The target is an RRM domain-containing protein from Chlorella.

Target sequence: MPKSSDTLLIENLSSQTRSSDIKHEMNRYGRVIDVERDIREKIALCKFKRSGDAKYAWRKADGTKMDGKSWRVEWANDKDFKFFGWKWEGADKVDRSLSRSPSRSPSRSPSPRKQKTASTDDKQANLGST

Starting minibinder: SPEEEIREDLEDSARNARNKFNYILSENPGISDEELYAKARERIMRFTEQYFSKEVAEILFEILFNILFYEYKLQQ

Here is the predicted structure of the unmutated complex.
Amino acid sequence: MPKSSDTLLIENLSSQTRSSDIKHEMNRYGRVIDVERDIREKIALCKFKRSGDAKYAWRKADGTKMDGKSWRVEWANDKDFKFFGWKWEGADKVDRSLSRSPSRSPSRSPSPRKQKTASTDDKQANLGST
Amino acid sequence: SPEEEIREDLEDSARNARNKFNYILSENPGISDEELYAKARERIMRFTEQYFSKEVAEILFEILFNILFYEYKLQQ
């Protein structure tokens, strides 16, 4: 499943947590473009303006405690976009990338869903993102 | 402030309504007007009821849907 570069899935939300609470909290990590909360599934999507800020939030916001629950923060995938009815723009970005460089980045990017502590070298090697 | 929160909720609701409307169209080429309304109502009401009373959310849905639907018909 392709993953978003700028949109996170937030899980394990309290029914008391509003989209505005999520937006306010996630704005600490960068400019948030949009947030949508689904109360029944206890999840939300959160899109950042910049993918770097989304990556920062993905690392820092996991485990946020709010309204008696601890958030689980993951990269949103195509199924998450379909559930919320958000347009998946990955194909459009891929089209732009295809027209630029022949030595484009390979398929070495494993899914973040394997866990933040998984053997994904690029992320593990930069654990000291300080 | 309460006024700022209401404005943000309204803006968020309008943006999400447009996103849902466009998503439904993109996934359902040739959709009937009746089915479009039904699908839009389900998705938009689910969102707007999180911020507003059911009565207000229904009014907001009807306003937003009619604007989006009129725009859609003009483009056909």

Every structure and outcome here is computed, and none has been checked by experiment.

## Round 1: Tyr23His

Tyr23His, assessed against the target, gives a large loss in predicted affinity. Tyr23, on the binder's first helix, rests against Gly85 and Trp86 in a target loop. With histidine there, the model cannot place the binder reliably. We can infer that the smaller, more polar ring is a poor substitute on this surface. We keep the starting design.

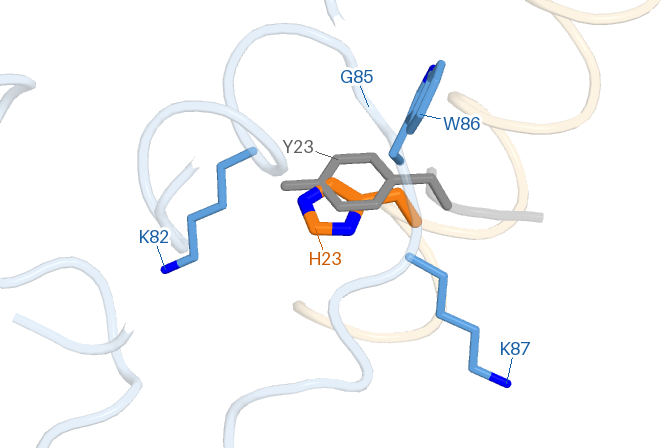
Tyr23His near the target's Gly85 and Trp86, with the old side chain gray, the new one orange and target residues blue. Each close-up shows one of several predicted models, with close polar atoms joined by dashes; the text counts only contacts that most of the models share.

## Round 2: Asn16Arg

If we make Asn16Arg, predicted binding goes up sharply. Asparagine, on the first helix, only grazes the target's Glu36. Arginine lies against that residue, forms salt bridges with both Asp34 and Glu36, and hydrogen-bonds to the backbone of Val35. A long, positive side chain seems well matched to this acidic strand.

Elsewhere, the binder's Arg15 pairs with the target's Asp34, and its Glu49 with the target's Arg40. We carry Asn16Arg forward in the best design so far.

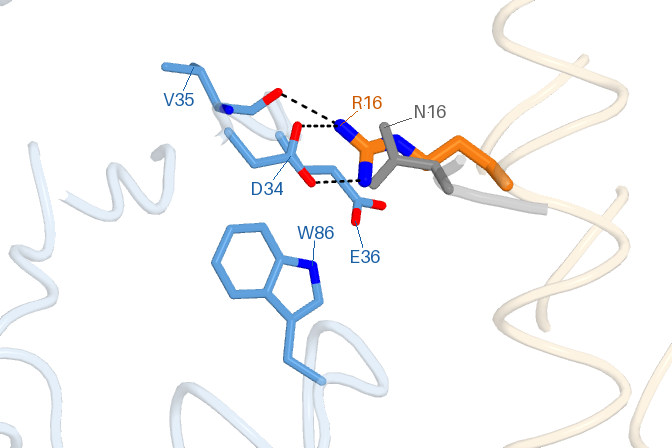
Asn16Arg beside the target's Asp34, Val35 and Glu36.

## Round 3: Asp9Lys

For Asp9Lys, the model reports severely impaired binding. Asp9, early in the first helix, forms a salt bridge with Arg18 in a target loop. With lysine, no dependable binding arrangement emerges. The likely reason is that an attraction has become a meeting of positive charges. Asp9 stays.

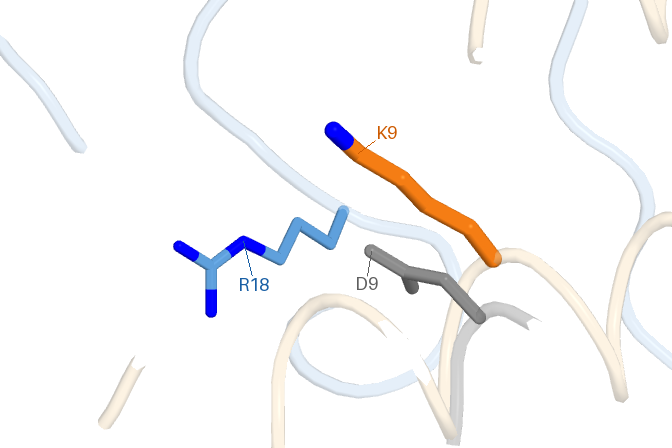
Asp9Lys with the target's Arg18.

## Round 4: Lys20Arg

The computed consequence of Lys20Arg for complex formation is a large loss. Lys20, on the first helix, makes a salt bridge with the target's Glu36 and a hydrogen bond to the backbone of Phe84. Arginine makes both too, so the contacts don't explain the drop. Perhaps its broader tip fits less comfortably between these partners. We keep lysine.

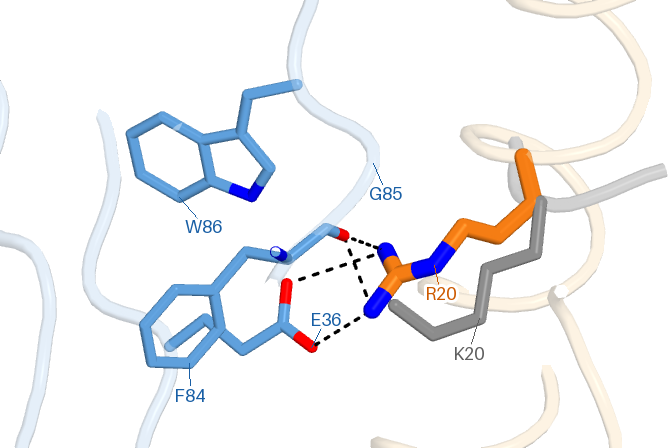
Lys20Arg with the target's Glu36 and Phe84.

## Round 5: Tyr23Leu

After Tyr23Leu, predicted binding is greatly reduced. Leucine still lies against the target's Gly85 and Trp86, and also touches Lys87. Across the interface, though, the binder's Arg46 loses its packing against the target's Arg40 and its salt bridge with Glu41. Taken with histidine, this suggests that tyrosine's broad ring helps seat the whole binder. Tyr23 stays.

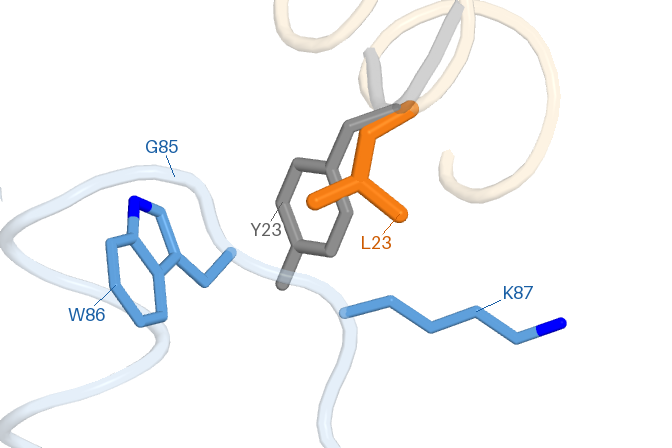
Tyr23Leu by the target's Gly85, Trp86 and Lys87, with the old binder laid onto the new pose.

## Round 6: Arg46Asn

Given Arg46Asn, the model expects much diminished binding. Arg46, on the second helix, bridges to the target's Asp38 and Glu41 and lies against Asp38, Arg40 and Phe83. The asparagine variant has no trustworthy placement on the target. It removes a like charge near Arg40, but any relief is presumably outweighed by losing both reach and attraction to the acids. We keep arginine.

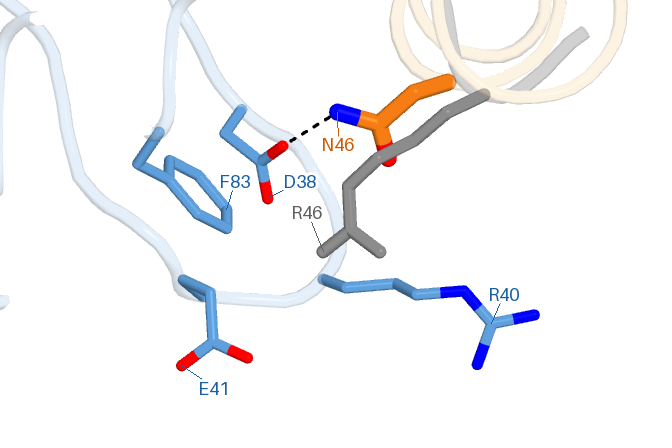
Arg46Asn among the target's Asp38, Arg40, Glu41 and Phe83.

## Round 7: Arg46Ile

Arg46Ile brings a steep fall in predicted affinity, and again the model is unsure where the binder sits. Isoleucine could in principle offer a nonpolar surface to the target's Phe83, but it cannot replace the salt bridges to Asp38 and Glu41. Hydrophobic bulk alone appears insufficient, and Arg46 stays.

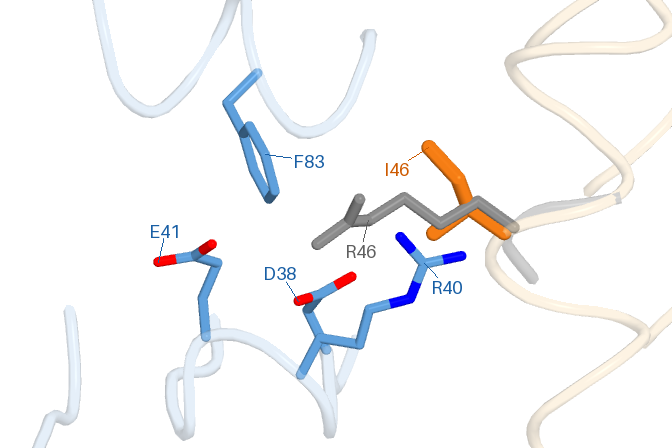
Arg46Ile near the target's Asp38, Glu41 and Phe83, with the variant laid onto the earlier design's pose.

## Round 8: Tyr37Arg

If we make Tyr37Arg, predicted binding goes up. This binder position is on the second helix, and neither side chain makes a lasting contact with the target. The binder's Glu49 even loses its salt bridge to the target's Arg40. The contacts don't account for the gain, which may be an indirect effect on the binder's fold or charge. Tyr37Arg joins Asn16Arg in the best design so far.

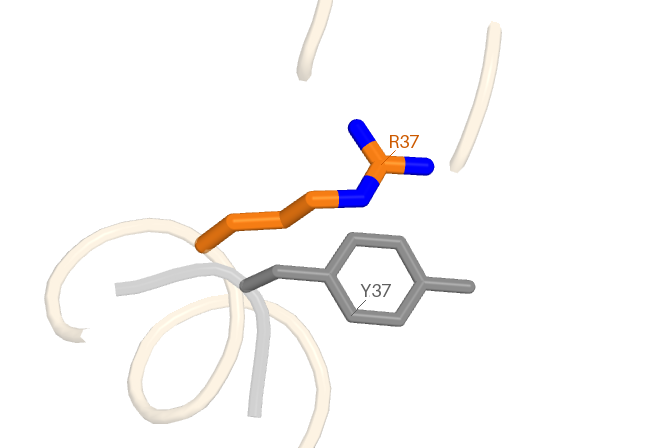
Tyr37Arg, with no target residue close enough to be drawn.

## Round 9: Gln50Asn

The model's verdict on Gln50Asn is strongly impaired binding. Gln50, on the second helix, hydrogen-bonds to the backbone of the target's Arg37 and Ile39 and nestles against Asp38 and Ile39. Asparagine, one carbon shorter, keeps the hydrogen bonds and the Ile39 contact but no longer rests on Asp38. That small change suggests length matters, though it may not explain the whole drop. We keep glutamine.

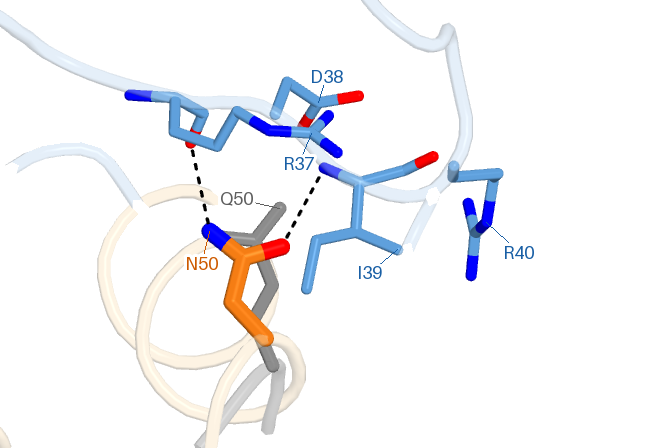
Gln50Asn beside the target's Arg37, Asp38 and Ile39.

## Round 10: Arg43Asp

For complex formation, Arg43Asp means a large predicted loss. Arg43, on the second helix, hydrogen-bonds to the backbone of Lys82 and Phe83 in a target helix. Aspartate is short, cannot donate such bonds to carbonyl oxygens, and makes no stable contact.

The binder's Asp12 gains a hydrogen bond to the target's Ser19, but Arg16 lets go of the target's Val35, and the binder's Phe47 comes off Glu36. The disturbance evidently spreads across both helices. Arg43 stays.

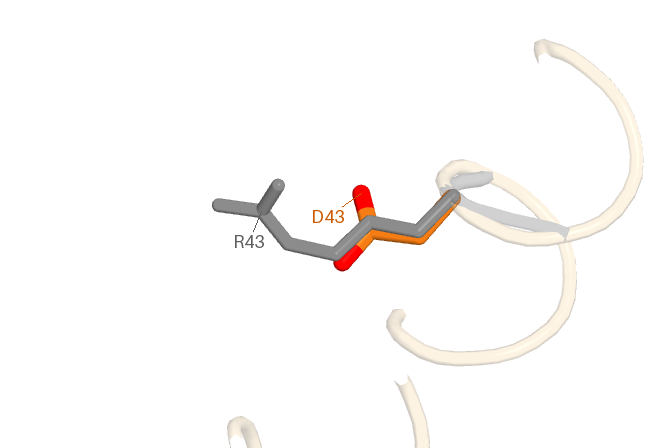
Arg43Asp, with the old binder laid onto the new pose and no target residue close enough to be drawn.

## Round 11: Lys20Glu

Binding after Lys20Glu is predicted to be far weaker, and the model finds no convincing complex. Glutamate would face the target's Glu36 with a like charge and could not replace lysine's hydrogen bond to the Phe84 backbone. Since arginine also fared badly, the site seems to need lysine's shape as well as its charge. We keep Lys20.

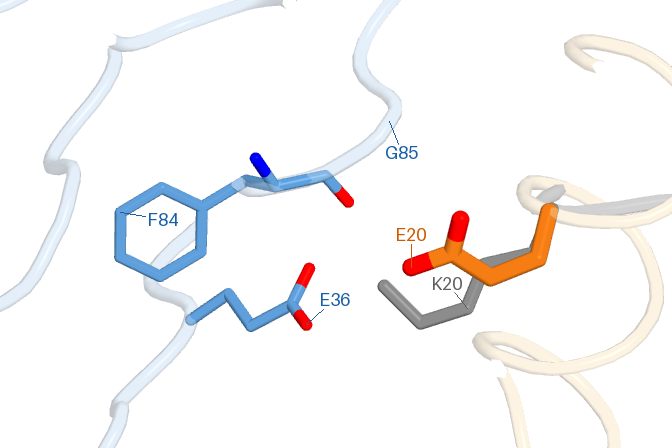
Lys20Glu near the target's Glu36 and Phe84, with the variant laid onto the earlier design's pose.

## Round 12: Asp12Leu

Given Asp12Leu, we expect from the model greatly diminished binding. Neither aspartate nor leucine at this first-helix position holds a consistent contact with the target, so the contacts offer no explanation. A residue can evidently matter without a direct partner. Asp12 stays.

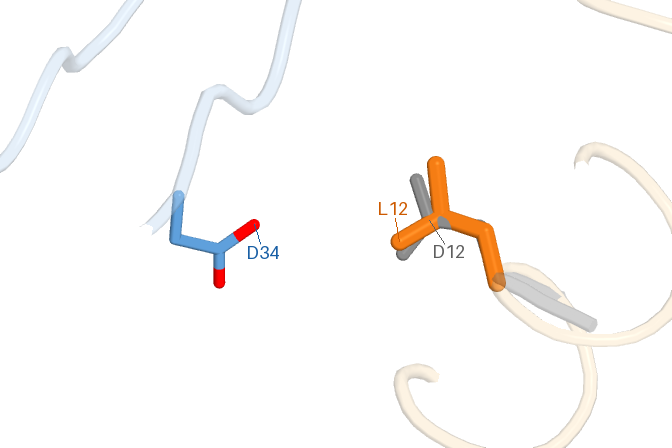
Asp12Leu near the target's Asp34, with the old binder laid onto the new pose.

## Round 13: Arg46Ser

Arg46Ser, tested against the target, shows a large loss in computed affinity. The binder's position becomes uncertain, as it did with asparagine and isoleucine. All three are shorter than arginine and uncharged, so the simplest reading is that this position needs to reach the target's Asp38 and Glu41 with a positive charge. We keep Arg46.

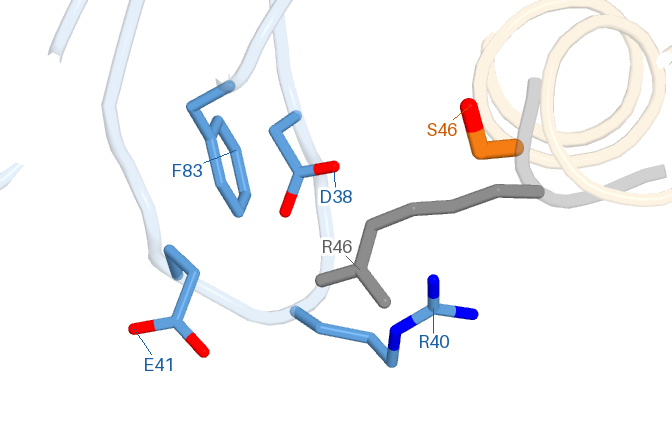
Arg46Ser among the target's Asp38, Arg40, Glu41 and Phe83.

## Round 14: Tyr23Ile

If we make Tyr23Ile, predicted binding goes down a long way. Isoleucine touches the target's Gly85, Trp86 and Lys87, just as tyrosine now does. But the binder's Arg43 loses its backbone hydrogen bonds to Lys82 and Phe83, while Arg46 picks up one to Phe83 and moves away from the charge of the target's Arg40. As with leucine, touching the same loop apparently doesn't preserve the wider fit. Tyr23 stays.

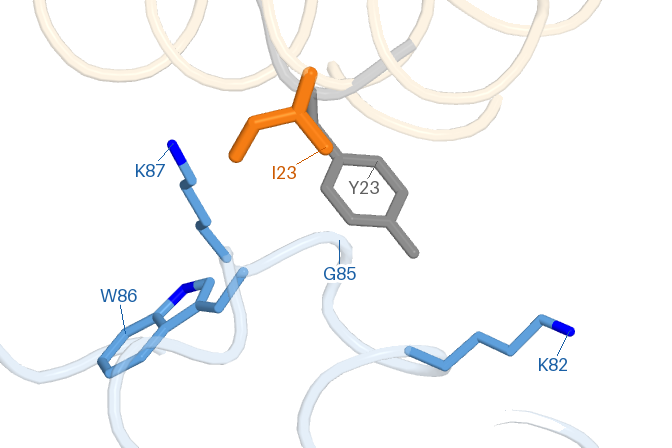
Tyr23Ile by the target's Lys82, Gly85, Trp86 and Lys87.

## Round 15: Phe47Arg

For Phe47Arg, the model reports essentially unaltered binding. Phe47, on the second helix, leans on the target's Glu36, and arginine keeps that contact while adding a salt bridge. The binder's Glu8 also pairs with the target's Arg18.

Meanwhile, Gln50 gives up its bond to the target's Arg37 backbone and its packing on Asp38, and forms hydrogen bonds to Asp38 and the Arg40 backbone. The gains and losses may simply cancel. We stay with phenylalanine.

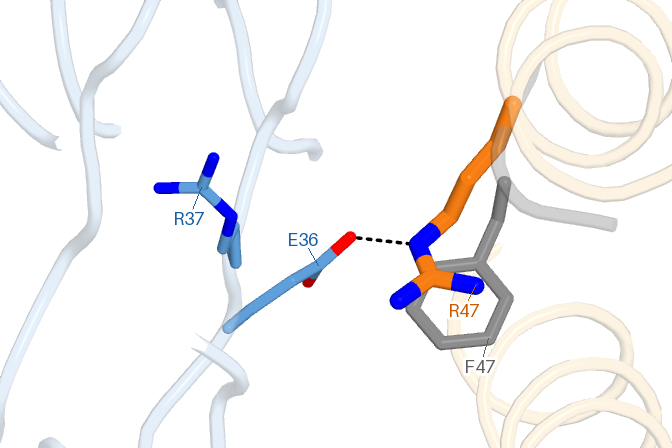
Phe47Arg beside the target's Glu36 and Arg37.

## Round 16: Arg43Ser

The predicted effect of Arg43Ser on complex formation is a large loss. Serine forms no lasting contact, so the hydrogen bonds to the target's Lys82 and Phe83 backbone disappear. A salt bridge between the binder's Glu8 and the target's Arg18 doesn't compensate. Because neutral serine suffers as aspartate did, the common problem is probably the loss of a long hydrogen-bond donor. We keep Arg43.

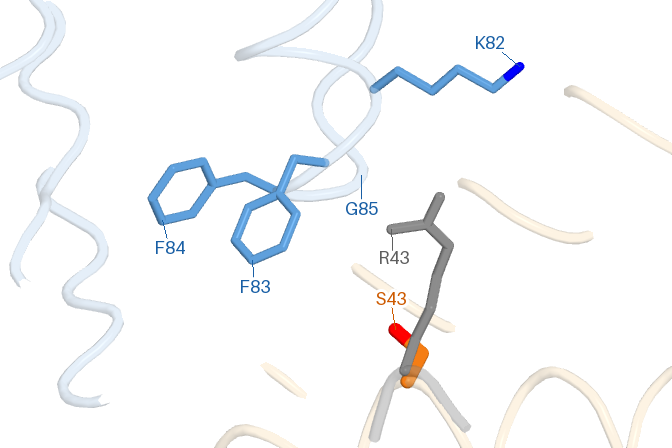
Arg43Ser near the target's Lys82 and Phe83.

## Round 17: Arg16Met

After Arg16Met, modelled binding is reduced. Methionine still lies against the target's Glu36, but the salt bridges to Asp34 and Glu36 and the hydrogen bond to Val35 are gone. Gln50 also loses its bond to the target's Arg37 backbone.

In exchange, the binder's Glu8 hydrogen-bonds to the target's Ser20, while its Arg15 packs against Asp34 and its Asn19 hydrogen-bonds to that same residue. Length seems to preserve the packing, with arginine's charged tip supplying the rest. Arg16 stays.

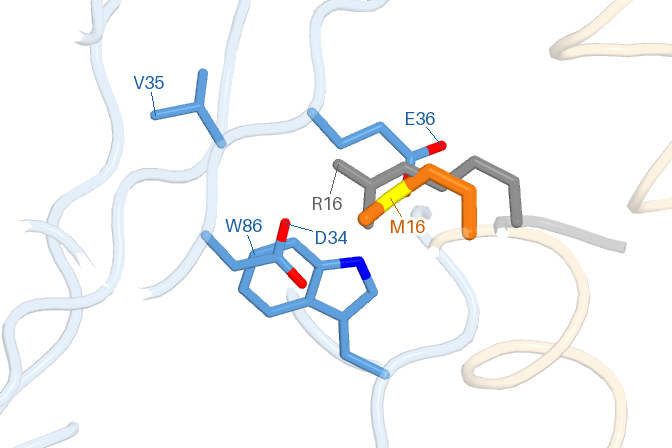
Arg16Met beside the target's Asp34, Val35 and Glu36.

## What the predictions favor

The best design overall is Asn16Arg/Tyr37Arg, with a confidently modelled interface and much better predicted binding than the start.

Final sequence: SPEEEIREDLEDSARRARNKFNYILSENPGISDEELRAKARERIMRFTEQYFSKEVAEILFEILFNILFYEYKLQQ

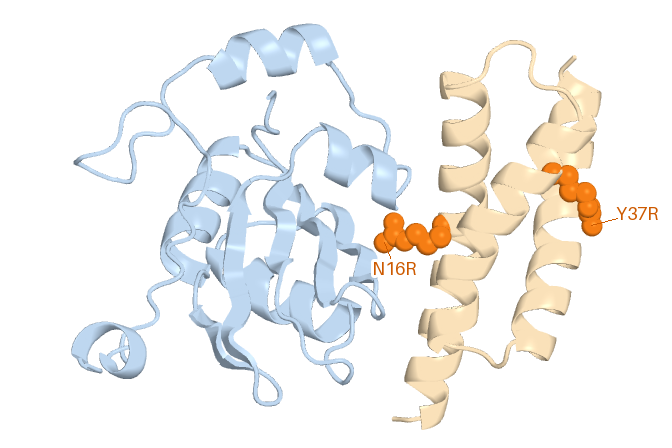
The final complex, with the target pale blue, the binder pale orange and the side chains that differ from the start as orange spheres.

The predictions favor positive side chains facing the target's acids: Arg16 at Asp34 and Glu36, supported by Arg15, then Lys20 at Glu36, and Arg46 at Asp38 and Glu41. Opposite the target's Arg18, they favor the negative Asp9.

They also favor side chains long enough to bond to the target's backbone, with Arg43 reaching Lys82 and Phe83, and Gln50 reaching Arg37 and Ile39. Tyrosine is preferred at binder position 23, against the loop from Gly85 to Lys87, while position 47 accepts phenylalanine or arginine. The binder's Asp12 and Arg37 are favored for reasons the contacts don't reveal.

On this evidence, we should avoid reversing charges at the salt bridges, shortening the long polar side chains, or replacing Tyr23 with something smaller. Even lysine to arginine at position 20 is predicted to be costly, so matching this target takes shape as well as charge.